A single tryptophan, the only one in its chain, lay in the last helix of the target, a CYTH domain-containing protein from Bacteria candidate phyla. Around it, leucines, phenylalanines and charged side chains formed the site for a 93-residue minibinder. All structures and binding outcomes described here were computed, and none was measured experimentally.

Target sequence: MDMEIEVKAKVKNKDVLVSKLKELGCVLNEPVVQDDCIYNKKGINPKDHSHGTSVLRIREQKGRIVFTLKKNRSNDLDCIEKEIEVTDKNTLEEIIELLDYEKTVEVHKKRQKGKYGDYEICLDEVEGLGFFIEVEKMSDEAGEKVQNELFDFLKKLGIEDEDRVFHGYDTLVWLKNTER

Starting binder: MEESKEFKEFIELLRKVASGNSSAYEKLMDILEKNPELLKYTKELVKRMNEFTLLSFLYELKKYYKKEKDPKKKEAIKKLIEAIKEELKRRKQ

Helix 4 of the binder supplied most of the initial contacts, with Y59 against that tryptophan, target W174, and F52 against target K10, L129, F132 and L172. Each variant was made from the incumbent, the best design up to that point.

## Variant 1: L88M, K92Y

Predicted affinity after L88M and K92Y was essentially unchanged. In binder helix 5, tyrosine replaced a lysine near the similarly charged target R180 and rested against that arginine, while M88 only grazed target E179. Removing the apparent repulsion brought no net gain, and the starting design remained the incumbent.

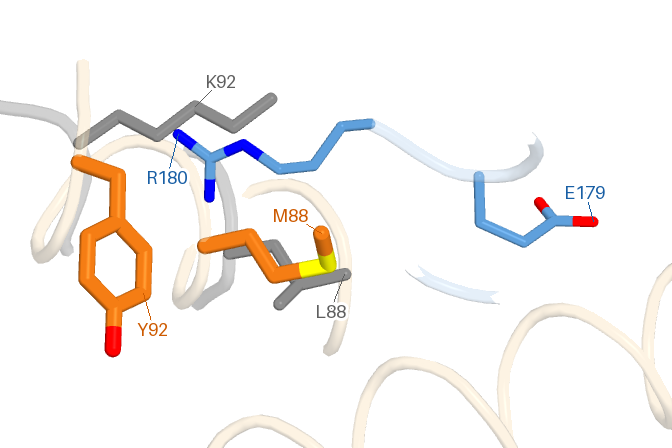
K92Y and L88M near target E179 and R180, with old side chains gray, new ones orange and target residues blue. Each close-up shows one of several predicted models, with close polar atoms joined by dashes; the text counts only contacts that most of the models share.

## Variant 2: S19R

The S19R variant's modelled engagement with the target intensified, making it the incumbent. Serine in binder helix 1 had only brushed target K47, F166 and H167, whereas the longer arginine lay against F166. This contact presumably outweighed the loss of a hydrogen bond between binder S56 and target H167.

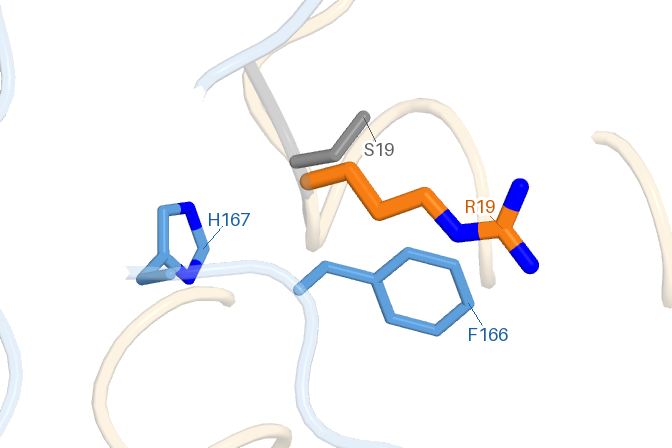
S19R beside target F166 and H167.

## Variant 3: Y41L, K92D

Y41L with K92D was predicted to leave the binder better able to bind, and both were carried forward. Binder D92 formed a salt bridge with target R180, which also gained contacts from binder E51 and L55, and binder S56 recovered its bond to target H167. Charge complementarity was the likeliest explanation, although Y41L, in helix 3 and without stable target contacts, may have contributed.

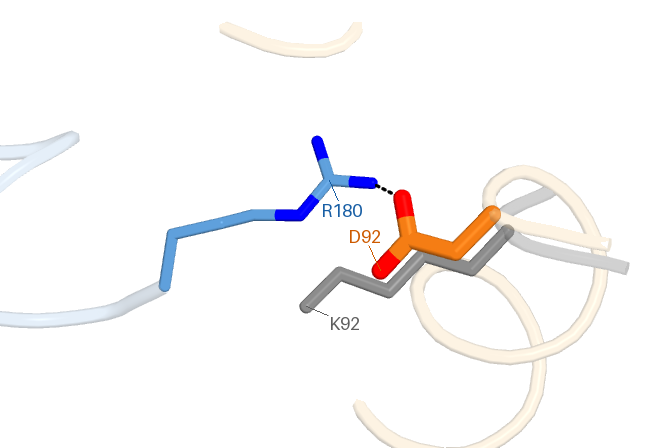
K92D beside target R180.

## Variant 4: E12S, N50S, Y59I, K63Y

The computed effect of E12S, N50S, Y59I and K63Y on affinity was severely detrimental, and the incumbent stood. The variant could not be placed reliably on the target. Previously, binder N50 had hydrogen-bonded to target backbone, Y59 had done so to target N45 and D48, and K63 had paired with D48; binder E12 had no lasting partner. Disturbing several polar contacts together may have been too costly.

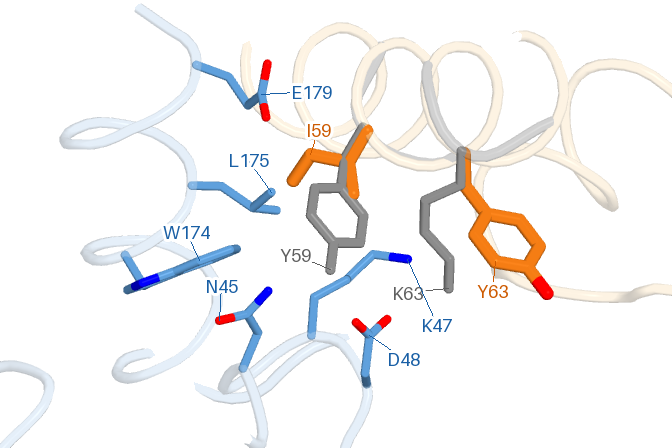
Y59I and K63Y overlaid on the earlier pose, near target N45, D48 and W174.

## Variant 5: R19K, G20K, E26K, L58Y

Predicted affinity after R19K, G20K, E26K and L58Y was greatly reduced, and none was kept. The contacts did not explain this: binder K19 still met target F166, K20 bonded to the backbone of target D48, Y58 leaned on target E179, and K26 stayed clear. Added positive charge or the loss of a flexible loop glycine might have been responsible.

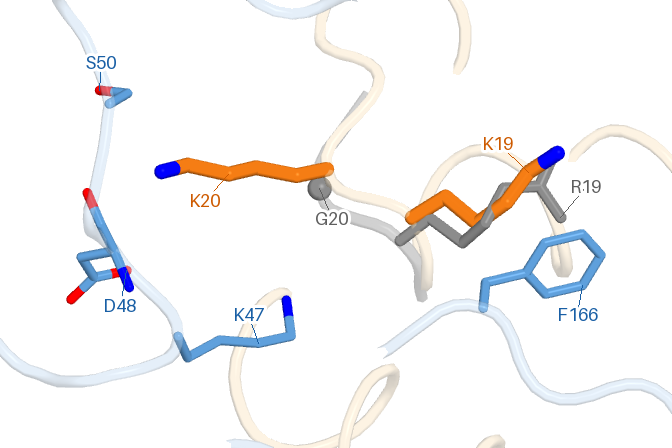
R19K and G20K near target K47, D48 and F166.

## Variant 6: F52L, L88A

With F52L and L88A, modelled engagement faded sharply, and the variant was discarded. Binder L52 still reached target F132 and L172, but no longer K10 or L129. Binder A88 gave up the packing and backbone hydrogen bond that leucine had made with target R180, which also lost binder E51 and L55. Either smaller side chain could have loosened the interface.

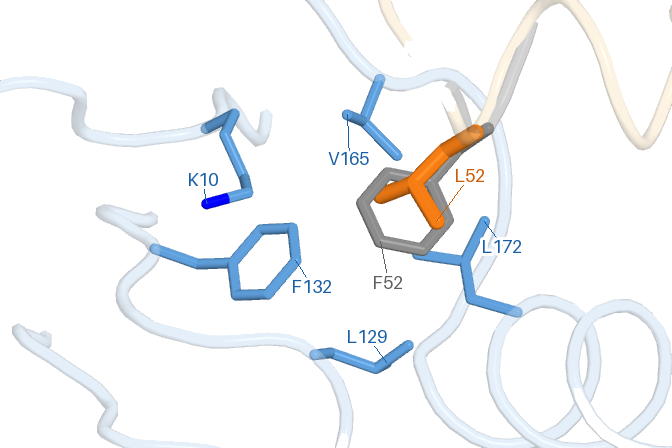
F52L among target K10, L129, F132 and L172.

## Variant 7: L14F, T42S, N50I, E60D

L14F, T42S, N50I and E60D were expected to leave the binder better able to bind, and all entered the incumbent. Binder loop residue 50 traded hydrogen bonds to the backbone of target E162 and R164 for packing against D163. The shorter binder D60 kept the salt bridge to target K47 while avoiding the like charge of D48.

Binder R19 gained a salt bridge and a backbone hydrogen bond at target D161, while S56 lost its bond to target K47. Binder F14 and S42 made no stable target contact. Better charge pairing plausibly helped, but no substitution was isolated.

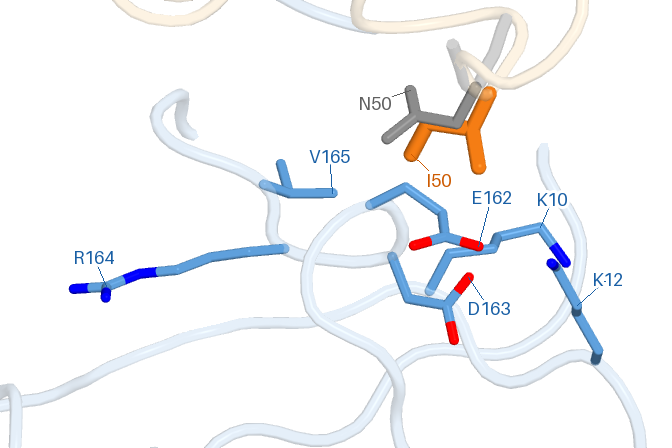
N50I near target E162, D163 and R164.

## Variant 8: R19K, E51R

The predicted effect of R19K and E51R was strongly detrimental, so neither was retained. Binder K19 stayed against target F166 but lost D161. Reversing the charge at binder position 51 replaced salt bridges to target K176 and R180 with one to E179, which in turn lost binder Y59 and K62. Both substitutions appeared to disrupt charge pairing.

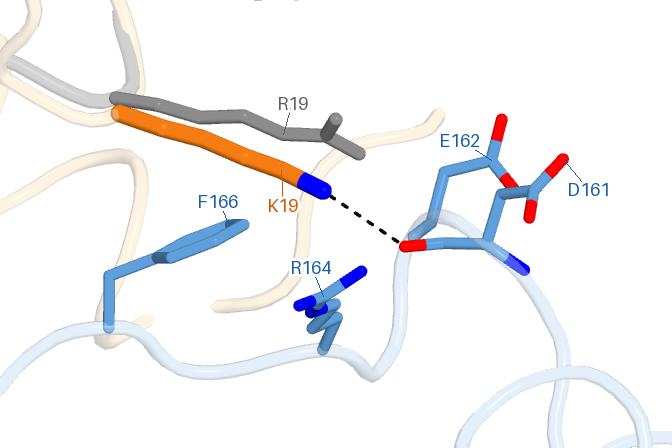
R19K near target D161 and F166.

## Variant 9: E51Y, F52T, S56E, D60Y

Computed affinity after E51Y, F52T, S56E and D60Y fell steeply, leaving the incumbent in place. Both tyrosines touched the target but forfeited salt bridges, and binder R19 lost target D161. The small, polar binder T52 retained only target L172, probably underfilling the hydrophobic patch. A new salt bridge from binder E56 to target K47 did not compensate.

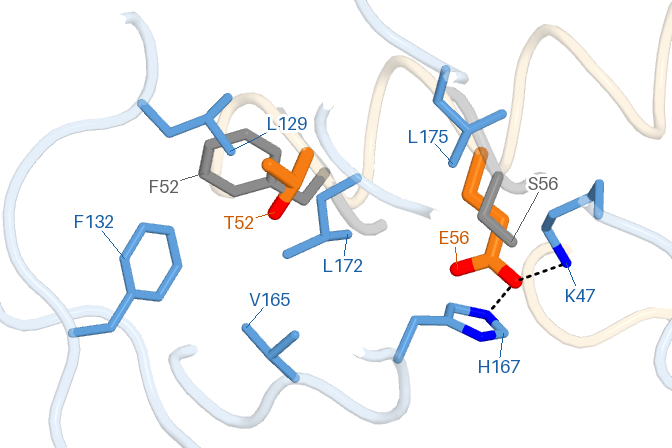
F52T and S56E near target K47, F132, H167 and L172.

## Variant 10: L55Y, Y59I

Predicted engagement weakened greatly with L55Y and Y59I, and both were dropped. Binder I59 kept target K47 and W174 but, lacking tyrosine's reach and hydroxyl, lost N45, D48, L175 and E179. Binder Y55 preserved most of leucine's packing, yet target R180 slipped from it and from binder L88, and binder E51 lost its salt bridges. Either substitution could have caused the decline.

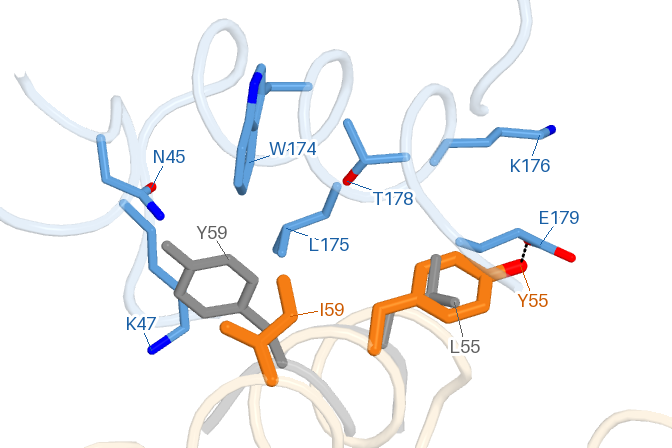
Y59I and L55Y near target N45, W174, L175 and K176.

## Variant 11: S56A

S56A was predicted to leave the binder about as able to bind as before, and serine was retained. Alanine exchanged a hydrogen bond to target H167 for simple packing against it. Because this substitution stood alone, it suggested that the hydroxyl was dispensable.

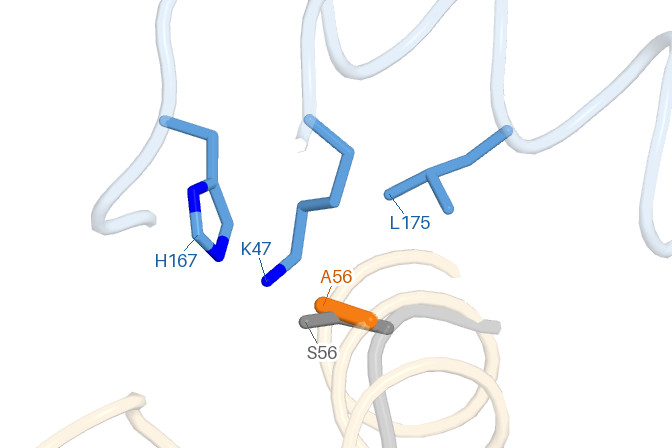
S56A near target K47, H167 and L175.

## Variant 12: I50D, E51Y, L55W, K62R

The expected effect of I50D, E51Y, L55W and K62R on affinity was highly detrimental, and the set was rejected. No dependable binding arrangement emerged, so only the old contacts offered clues. Aspartate replaced an isoleucine next to the acidic target D163, tyrosine removed a charge facing target K176 and R180, and tryptophan may have crowded the target helix. Binder R62 conserved the charge that had paired with target E179.

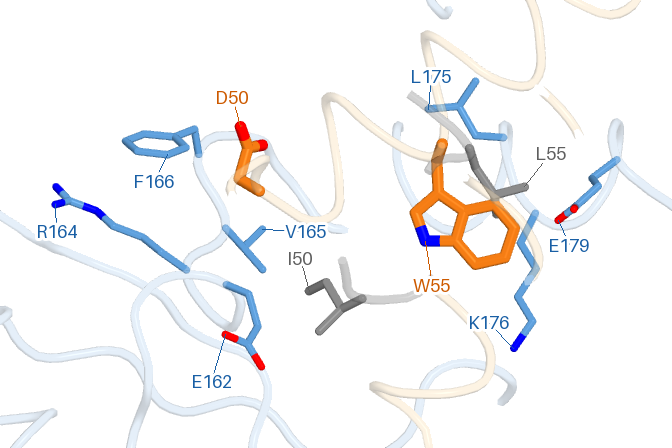
L55W and I50D near target E162, R164, L175 and K176.

## Variant 13: R19K, S56E

Predicted affinity after R19K and S56E was reduced, and the incumbent held. Binder K19 touched target F166 and bonded to the backbone of D161 and R164, but lacked arginine's salt bridge. Binder E56 added a salt bridge to target K47, while Y59 lost its bond to target N45. The losses apparently outweighed the gains.

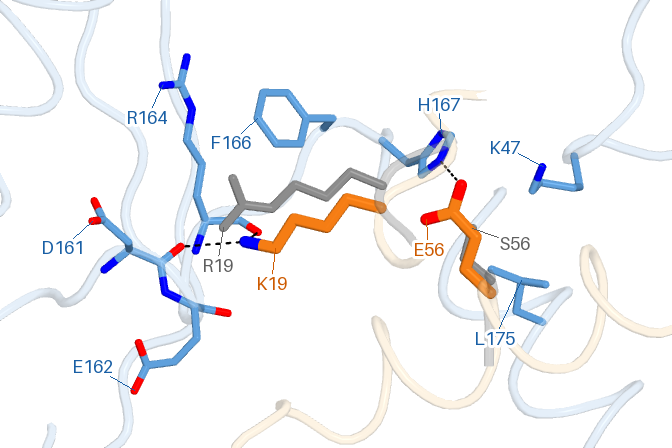
R19K and S56E near target K47, D161, F166 and H167.

## Variant 14: L58V

The L58V variant's modelled engagement remained steady, and leucine stayed. Both side chains, on binder helix 4, merely skimmed target E179, so shortening this one probably sacrificed little.

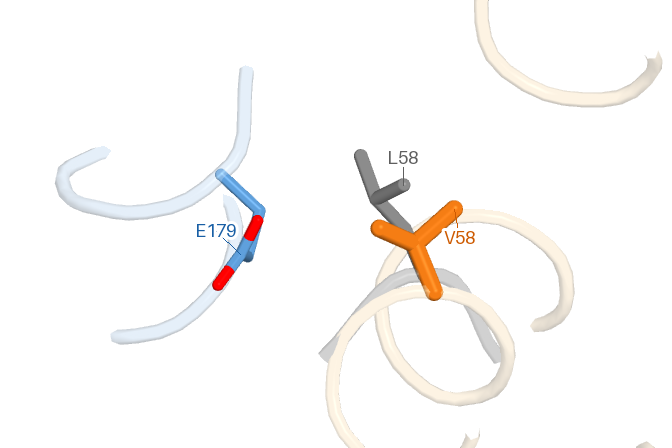
L58V beside target E179.

## Variant 15: L88M

L88M was expected to leave binding much as it was, and was not adopted. Methionine in binder helix 5 lay against target R180 as leucine had, suggesting that either nonpolar side chain could fill the space.

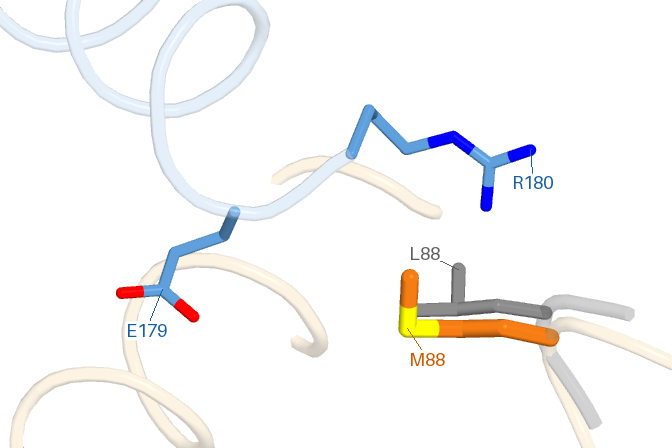
L88M beside target E179 and R180.

## Variant 16: I50E, E51K, S56W, L58H

The computed effect of I50E, E51K, S56W and L58H was severely detrimental, and none was carried forward. The complex was too uncertain for new contacts to be read. In the earlier arrangement, binder E50 would have faced the acidic target D163, and binder K51 the basic target K176 and R180. Repulsion, perhaps with crowding by the tryptophan, was a plausible cause.

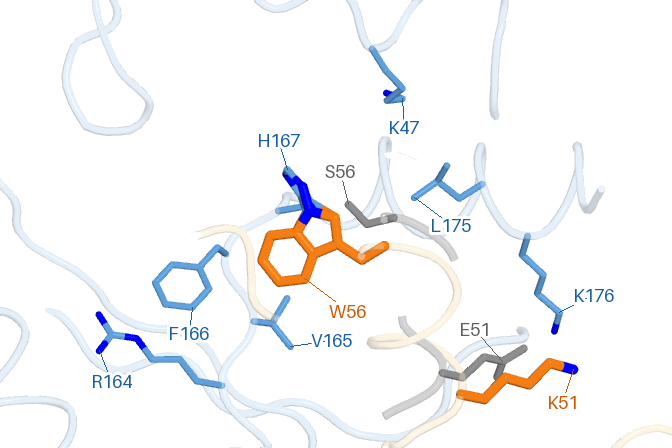
S56W and E51K near target K47, H167 and K176.

## Variant 17: E51Q, K89W

Predicted affinity after E51Q and K89W was reduced, and the incumbent remained. Binder Q51, similar in size to glutamate but neutral, lost the salt bridges to target K176 and R180. Binder Y59 and K62 also parted from target E179, and L88 from target R180. Binder position 89 had no stable target contact before or after, so the missing negative charge was the likelier cause.

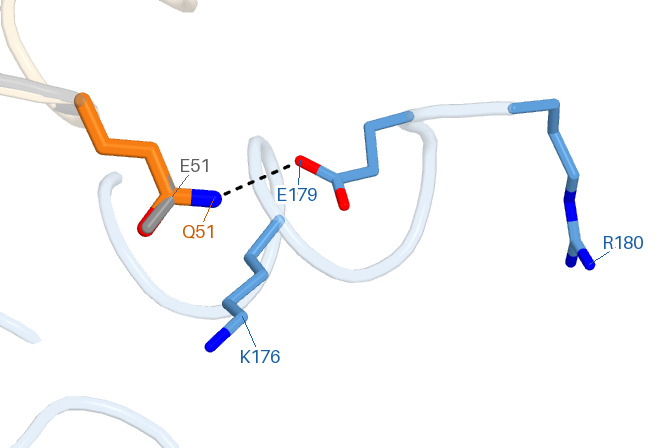
E51Q near target K176, E179 and R180.

## The resulting design

Variant 7 was the best overall, with predicted binding far better than at the start. It carried L14F, S19R, Y41L, T42S, N50I, E60D and K92D.

Final binder: MEESKEFKEFIELFRKVARGNSSAYEKLMDILEKNPELLKLSKELVKRMIEFTLLSFLYDLKKYYKKEKDPKKKEAIKKLIEAIKEELKRRDQ

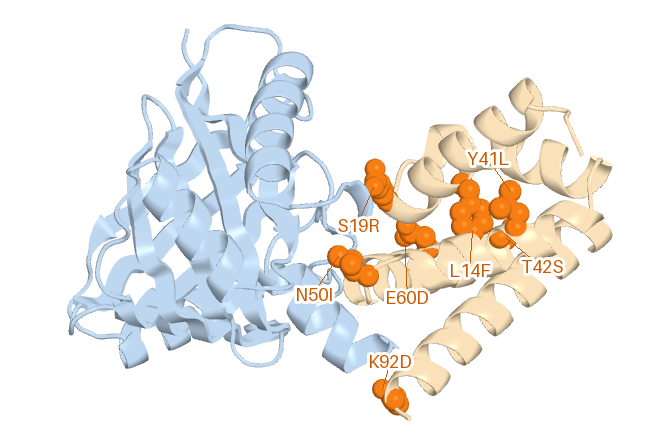
The final complex, with the target pale blue, the binder pale orange and substituted side chains as orange spheres.

The predictions favored a binder whose helix 4 presented an aromatic F52 to the hydrophobic patch, L55 to the target's last helix, and Y59 for both packing and hydrogen bonding. Complementary charges surrounded these: binder R19 for target D161, acidic 51 and 92 for target R180, D60 for target K47, and K62 and K63 for target E179 and D48. Nonpolar side chains suited binder positions 50 and 88, while 56 tolerated alanine and 58 valine.

The predictions disfavored variants that removed the acid at binder position 51, shrank 52 or 59, enlarged 55, or put lysine at 19. Each of those changes came with other substitutions, so its individual cost remained an inference.